# Reshaping a nanobody against an ArnR1-like winged helix-turn-helix domain

The surface this nanobody covers combines a group of helices with neighboring strands, mixing hydrophobic side chains with charged ones. It belongs to an ArnR1-like winged helix-turn-helix domain-containing protein from Coprobacillus cateniformis.

Target sequence: MKRRIEYSPNIILFQMIALLPENNFNLTLVAKLLQKERTNLYRLLTFLSTKDYDFYHIVDGKKLLTEEGIKLYTYAKVISHAYVQIQCIEKKSVPVTGTNR

Starting nanobody: QVQLQESGGGLVQAGGSLRLSCAASGGIFSIDIMGWFRQAPGKEREFVAASSRIPAYTYYADSVRGRFTISRDNAKNTVYLEMNSLKPEDTAVYYCAAIGIRRYPGGVYEVEIFWGQGTQVTVSS

This is the structural model for those sequences.
Amino acid sequence: MKRRIEYSPNIILFQMIALLPENNFNLTLVAKLLQKERTNLYRLLTFLSTKDYDFYHIVDGKKLLTEEGIKLYTYAKVISHAYVQIQCIEKKSVPVTGTNR
Amino acid sequence: QVQLQESGGGLVQAGGSLRLSCAASGGIFSIDIMGWFRQAPGKEREFVAASSRIPAYTYYADSVRGRFTISRDNAKNTVYLEMNSLKPEDTAVYYCAAIGIRRYPGGVYEVEIFWGQGTQVTVSS
């Protein structure tokens, strides 16, 4: 039996990735938008920092997305949108649009 | 910086229609998502509708779905909000918003949200 679970934490990770650049990397604000604790999002951001690529670089005090970062941000938006659409199929009372916008 | 100019607000009777427009100008940013938020007196700003290019999709708050239609003219960097079957509850200042992406030398990107100054929509009984 496989004991690795990767799917539940992954959706919040992608939702965070989709929101951080648009919200000036304000982790507190993004946590509020996702109705999650800031510490949960901090752990996800730390996990992201373990990748073989960087999400962003700091240039003159600004957090700017790398080439990999802009792709990840773009795909994370697609994933987040698709997740909401799937939930709408299964639960007719769930809003179609993300509260993320 | 990207500048957003809303127009088309005004006073309308309940059941009536209005069309808002918002043009983005003056920036070195590539505009991705454009949309609308609104804020009624004493309430927090709330999402209304957005138009995304990638993925190509429109998003609506539940309170306006079926009554409002968002569209855009990519050549003009302009987004429109057709508001039909207006209710007094739709009374608010409507703000245009846009997500801009700027590429810097060295392969890094800035993502930023820009806001318009708002246009008043008042729906009378």

Residues are numbered sequentially along each chain, without an antibody numbering scheme. Every structure here is modelled, and every effect on binding is computed from those models rather than measured. Each trial makes swaps in the best binder so far, called the reference, and is compared with it.

1. In the binder's CDR3, V108 rests on target L64, while Y109 pairs backbones with target L65, hydrogen-bonds to E67 and lies against T66 and I70. Do V108F and Y109E strengthen the hold? No, predicted binding gets far weaker, and no reliable pose emerges. A glutamate beside target E67 may be repelled, though either swap could be responsible.

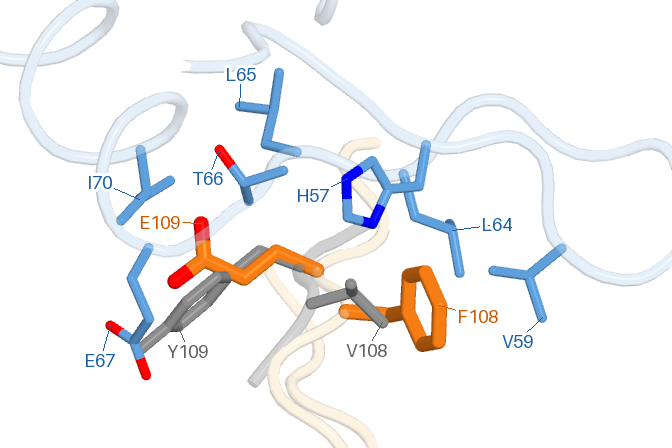
Y109E and V108F are laid onto the earlier pose near target L64, L65, E67 and I70, with old side chains gray, new ones orange and target residues blue. Each close-up shows one of several predicted models, with close polar atoms joined by dashes; the discussion ignores those that don't recur across predictions.

2. Binder Y57 touches target H81, E110 forms a salt bridge with target K62, and V111 nestles among target P21, E22 and Y73. Do Y57Q, E110F and V111F damage the interface? Yes, binding is predicted to suffer greatly. The binder cannot be placed with confidence, so crowding by the phenylalanines is only a guess.

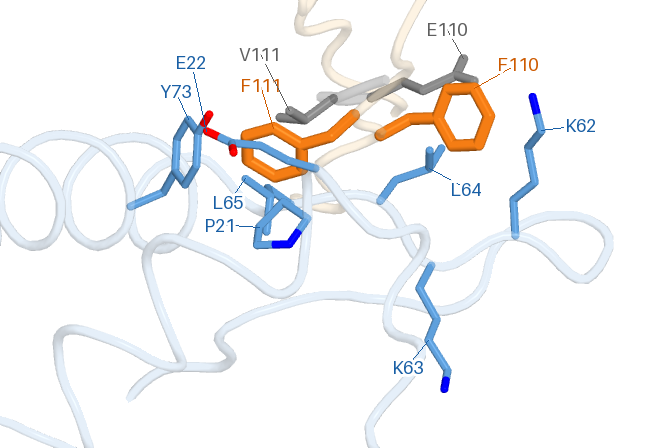
V111F and E110F are laid onto the earlier pose near target P21, E22, K62 and Y73.

3. In CDR1, D32 forms a salt bridge with target K77. What does D32L do to the strength of the complex? It strengthens it in the prediction, and this becomes the reference. L32 meets target T74 and the pose shifts, bringing binder I33 and Y59 against target K77 and binder D62 against target C88. The added packing may outweigh the salt bridges lost at binder positions 32 and 110.

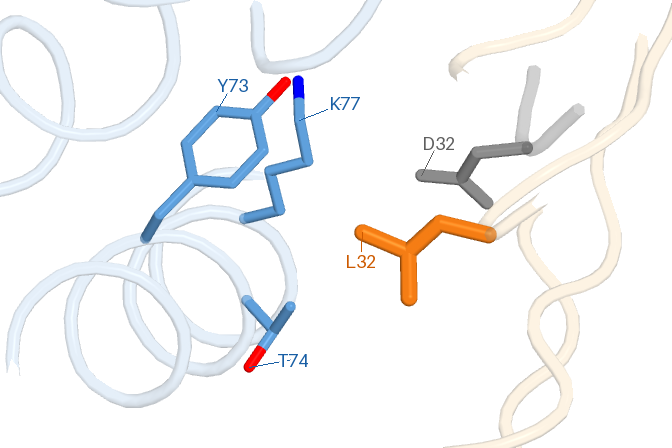
D32L is shown with target Y73, T74 and K77.

4. In CDR2, Y59 now lies against target K77, V78 and H81, while Y109 still holds target L65, E67 and I70. What is the effect of Y59T with Y109L? Strongly negative, by prediction, with no dependable pose. Both swaps remove an aromatic ring, and the smaller replacements may cover too little surface.

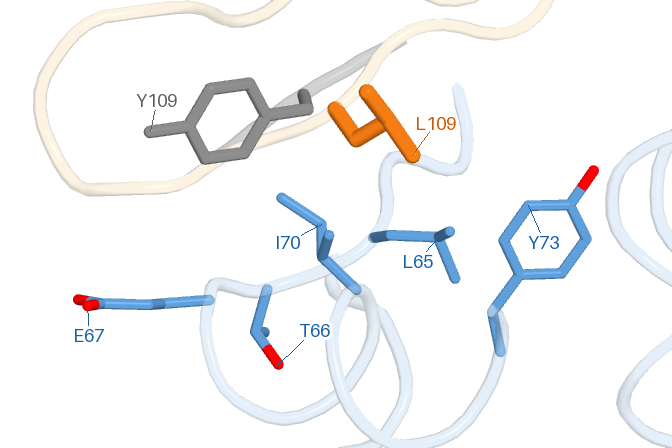
Y109L is shown with target L65, E67 and I70.

5. Binder Y57 hydrogen-bonds to target H81, Y59 leans on the same helix, and Y109 hydrogen-bonds to target E67. How does binding shift, if at all, with Y57F, Y59F and Y109W? Predicted binding shifts far downward, and the pose is uncertain. Aromatic character alone seems insufficient, whether because hydroxyls are missing or because tryptophan is too bulky.

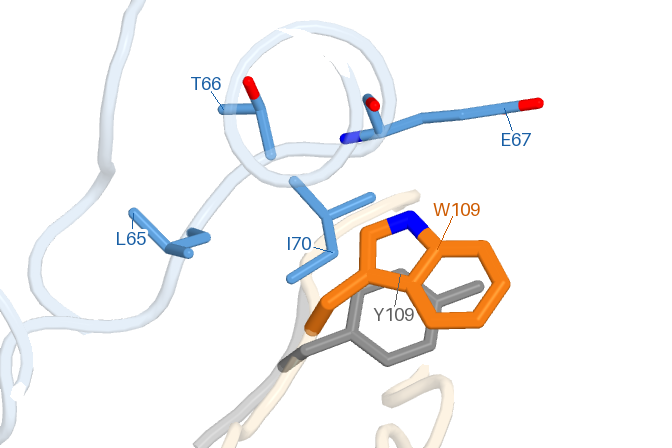
Y109W is shown with target L65, T66, E67 and I70.

6. Binder Y104 hydrogen-bonds to target K62 and touches L64, while Y109 engages target L65, E67 and I70. Do Y104S and Y109F tighten the grip? No, computed binding gets much weaker, with no trustworthy pose. Phenylalanine lacks only tyrosine's hydroxyl, which may therefore matter, but losing the ring at 104 could also explain the result.

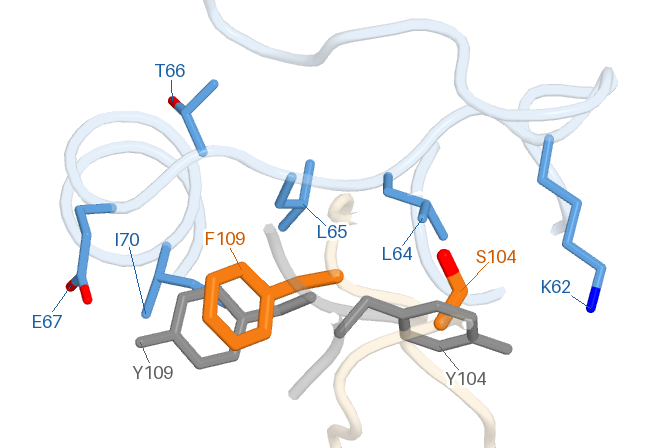
Y109F and Y104S are laid onto the earlier pose near target K62, L64, E67 and I70.

7. Binder V108 touches only target L64, and E112 has no lasting contact. Do V108Y and E112K harm the interface? No, binding is predicted to benefit, and both swaps enter the reference. Y108 spreads across target H57, V59, L64 and T66 and hydrogen-bonds to H57. This wider coverage of the strands is the likelier cause, since K112 finds no steady partner, although its reversed charge could contribute.

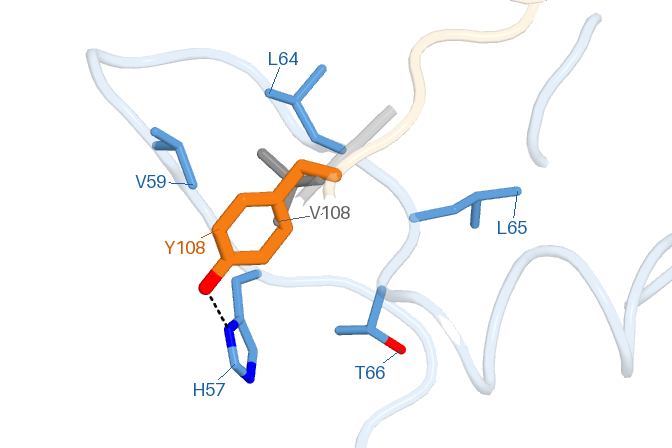
V108Y is shown with target H57, V59, L64 and T66.

8. G106 sits in CDR3 without a steady target contact. What does G106S do to the complex? It weakens predicted binding. Serine finds no partner either, yet the pose shifts, and binder Y57 and Y59 come off target V78. Local contacts do not explain this; perhaps glycine permits a loop shape that serine disfavors.

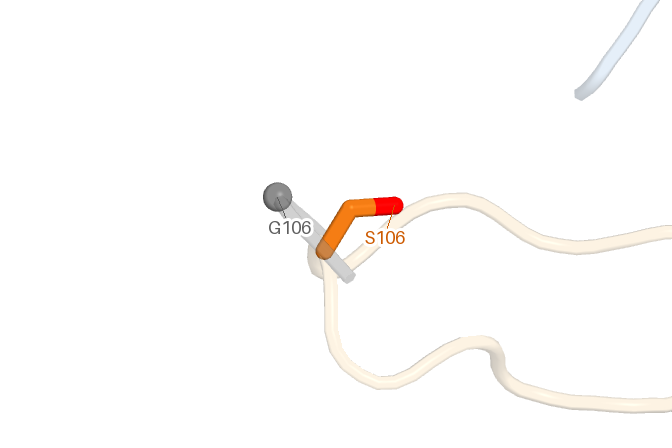
G106S is shown with no target residue close enough to draw.

9. Binder Y108 covers the target's strands, and I113 touches target E22. What is the predicted effect of Y108T with I113R? Negative. R113 gains a salt bridge with target E22, but T108 reaches only target L64. The new charge pair apparently fails to repay the loss of the broad ring and its hydrogen bond.

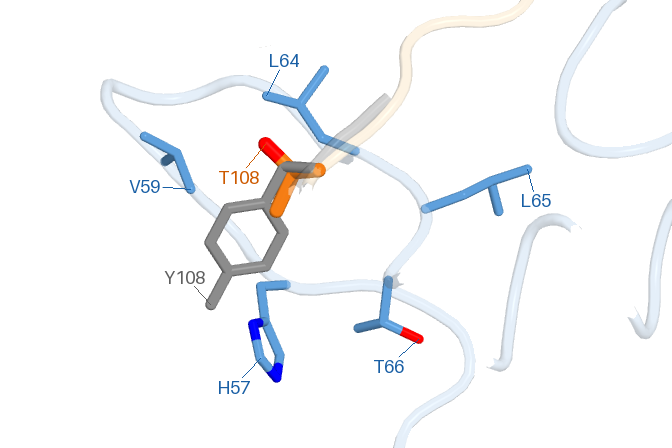
Y108T is shown with target H57, V59, L64 and T66.

10. In CDR2, I54 just grazes target T74. Which way, if any, does binding move with I54V? Downward, in the prediction. V54 has no steady contact, binder Y59 leaves target V78, and the backbone of binder Y60 loses a hydrogen bond to target H81. The missing carbon may have helped to seat the loop.

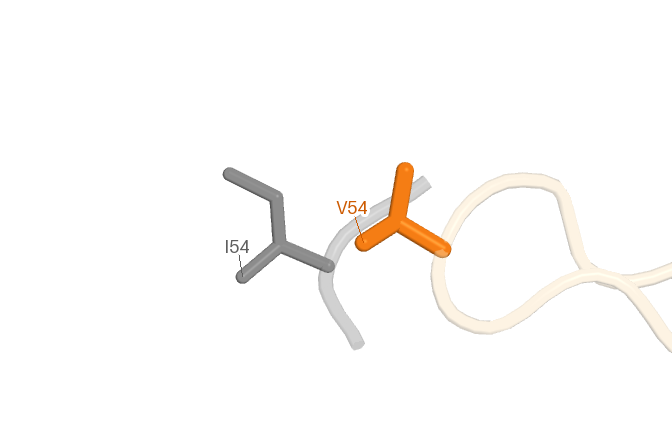
I54V is shown with no target residue near enough to include.

11. Binder I33 rests on target K77, I99 brushes target E22, Y73 and K77, and Y109 holds target L65, E67 and I70. Do I33E, I99H and Y109V strengthen binding? No, it is predicted to get far weaker. E33 forms a salt bridge with target K77, and H99 hydrogen-bonds to target E22. V109 keeps the backbone pairing but loses target E67, and the CDR2 tyrosines loosen. Those losses may outweigh the polar gains.

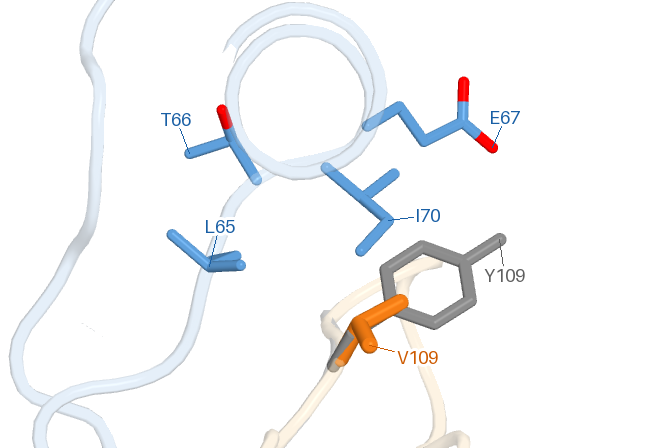
Y109V is shown with target L65, E67 and I70.

12. Binder I99 lies lightly against target E22, Y73 and K77, and Y104 rests on target L64. Do I99Q and Y104S damage the interface? Yes, modelled binding suffers badly. Q99 hydrogen-bonds to target E22 and Y73, but S104 scarcely reaches L64 and the pose shifts. Y104S also appears in trial 6, which suggests, without proving, that this ring supports CDR3 against the target.

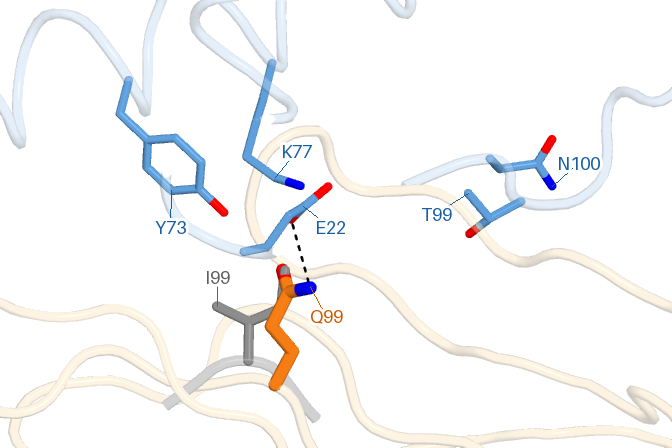
I99Q is shown with target E22, Y73 and K77.

13. Binder G35 has no steady contact, Y59 lies along target K77, V78 and H81, and V111 meets target P21, E22 and Y73. What do G35E, Y59E and V111L do to the complex? They are predicted to weaken it. E35 bonds with target K77 and H81, and L111 adds target L65. However, E59 only skims the helix and binder Y57 loses target H81, so lost aromatic packing plausibly dominates.

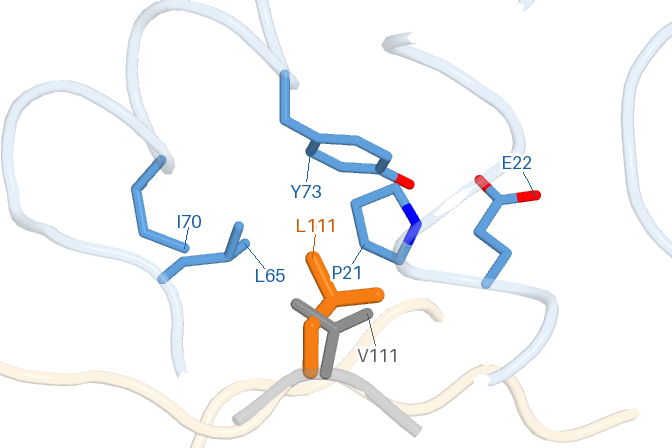
V111L is shown with target P21, E22, L65 and Y73.

14. In the current reference, binder R103 and E110 form salt bridges with target E67 and K62, respectively. What is the effect of R103H with E110L? Sharply negative, as computed. H103 has no lasting contact, L110 keeps only the packing against target L64, and the pose shifts. These charge pairs may help orient CDR3, though their separate contributions are unknown.

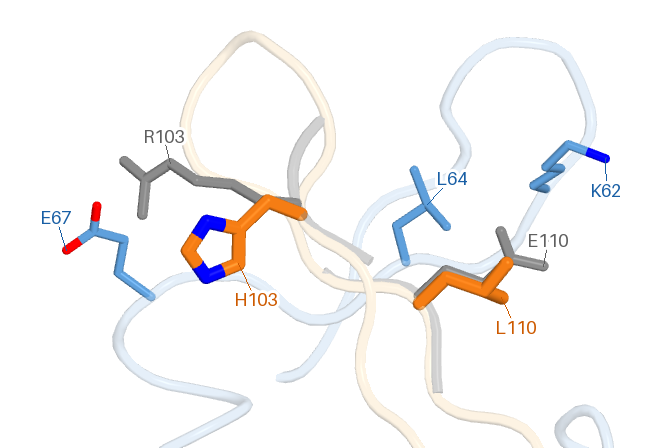
E110L and R103H are shown with target K62, L64 and E67.

15. Binder L32 now only brushes target Y73 and T74, I33 rests on target K77, and I113 touches target E22. How does binding shift, if at all, with L32H, I33T and I113N? Predicted binding shifts upward, making this the reference. H32 hydrogen-bonds to target Y73, while T33 and N113 largely withdraw. In the shifted pose, binder I54 settles on target T74 and K77, and binder P55 on target H81. The new bond and reseated CDR2 may explain the gain, but no single swap can be credited.

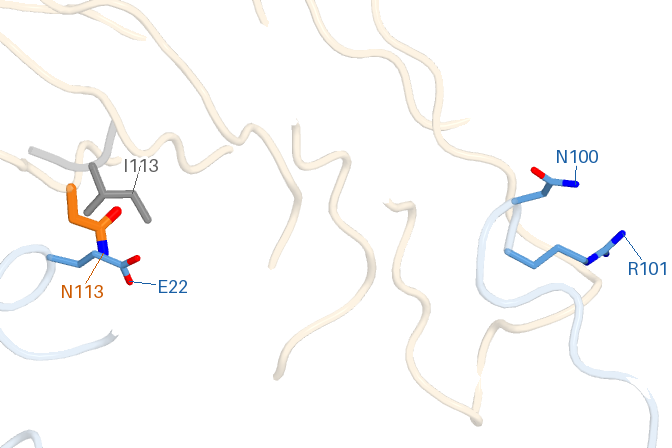
I113N is shown with target E22, N100 and R101.

16. Binder Y59 hydrogen-bonds to target H81, I99 lies against target E22, and Y109 retains target L65, E67 and I70. Do Y59R, I99D and Y109R strengthen the hold? No, predicted binding gets far weaker, with no reliable placement. Charges may suit these packing positions poorly, especially an aspartate beside target E22.

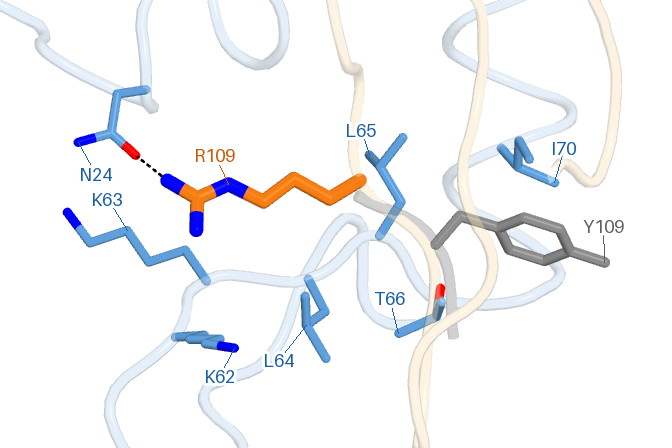
Y109R is shown with target K62, L64, L65 and I70.

17. Binder Y108 spans target H57, V59, L64 and T66, while E110 pairs with target K62. Do Y108V and E110I hurt the interface? Yes, binding is expected to suffer severely. V108 now pairs backbones with target L65, previously the role of binder Y109, and I110 occupies the site that binder V111 held. CDR3 seems to slip by one residue, perhaps because isoleucine prefers that hydrophobic site and no ring at 108 resists the move.

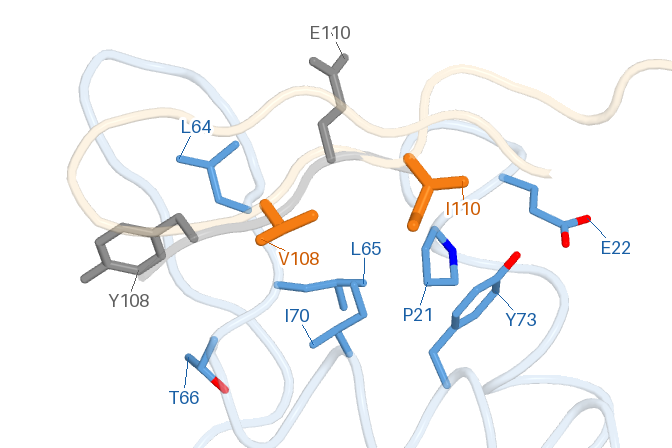
Y108V and E110I are shown with target P21, E22, L65 and Y73.

18. Binder Y57 lies against target H81 and hydrogen-bonds to Q85, while Y109 engages target L65, E67 and I70. What do Y57L and Y109R do to the complex? They greatly weaken it in the prediction, leaving the pose unresolved. Arginine could in principle pair with target E67, but it may be a poor substitute for a flat ring, and leucine also gives up hydrogen bonding at 57.

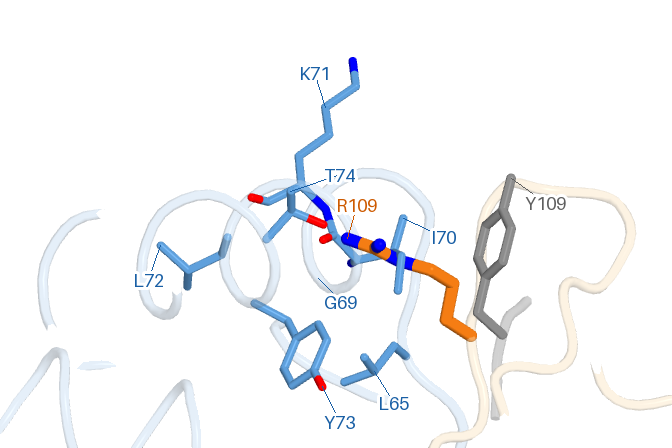
Y109R is laid onto the earlier pose near target L65, I70 and Y73.

19. Binder I99 rests against target E22, and I101 against target I70. What is the effect of I99V with I101H? Strongly negative, by prediction. Both replacements keep their partners, so those contacts do not explain the drop. The pose shifts, however, and binder I54 leaves target T74 and K77 while binder Y104 loses its hydrogen bond to target K62. Side-chain shape here may set how the whole binder sits.

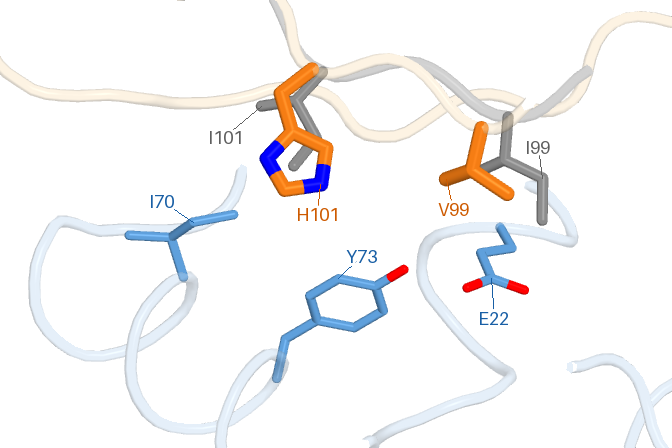
I99V and I101H are shown with target E22, I70 and Y73.

The best design is the reference from trial 15, which is predicted to bind far better than the start and has a confidently modelled interface. It carries D32H (by way of leucine), I33T, V108Y, E112K and I113N.

Final nanobody: QVQLQESGGGLVQAGGSLRLSCAASGGIFSIHTMGWFRQAPGKEREFVAASSRIPAYTYYADSVRGRFTISRDNAKNTVYLEMNSLKPEDTAVYYCAAIGIRRYPGGYYEVKNFWGQGTQVTVSS

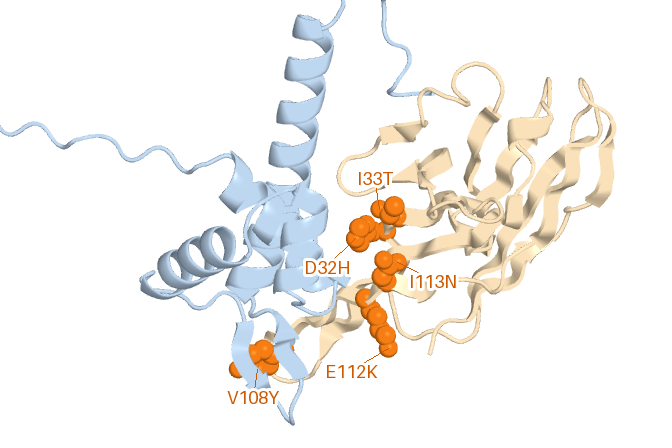
The final complex is shown with the target pale blue, the binder pale orange and the side chains that differ from the start as orange spheres.

What, then, does this target want from a binder? The predictions favor a CDR3 held in register by backbone hydrogen bonds from binder Y109 to target L65 and from binder G107 to target E67. Along it they favor tyrosine at 108 to cover the strands, tyrosine at 109 against target E67 and I70, glutamate at 110 facing target K62, and a compact hydrophobic residue at 111 beside target P21 and Y73. Binder I99, I101 and Y104 appear to support this arrangement. On the helical surface, the favored design offers histidine at 32 to target Y73 and lays binder I54, P55, Y57 and Y59 along the helix from target T74 to Q85.

The predictions argue against replacing the interface tyrosines, making position 110 hydrophobic, or giving up packing to add polar bonds, although most of this evidence comes from combined swaps. They also favor leaving binder G106 and I54 alone: a small swap at either, where the binder has little or no target contact at the time, is enough to lower predicted binding.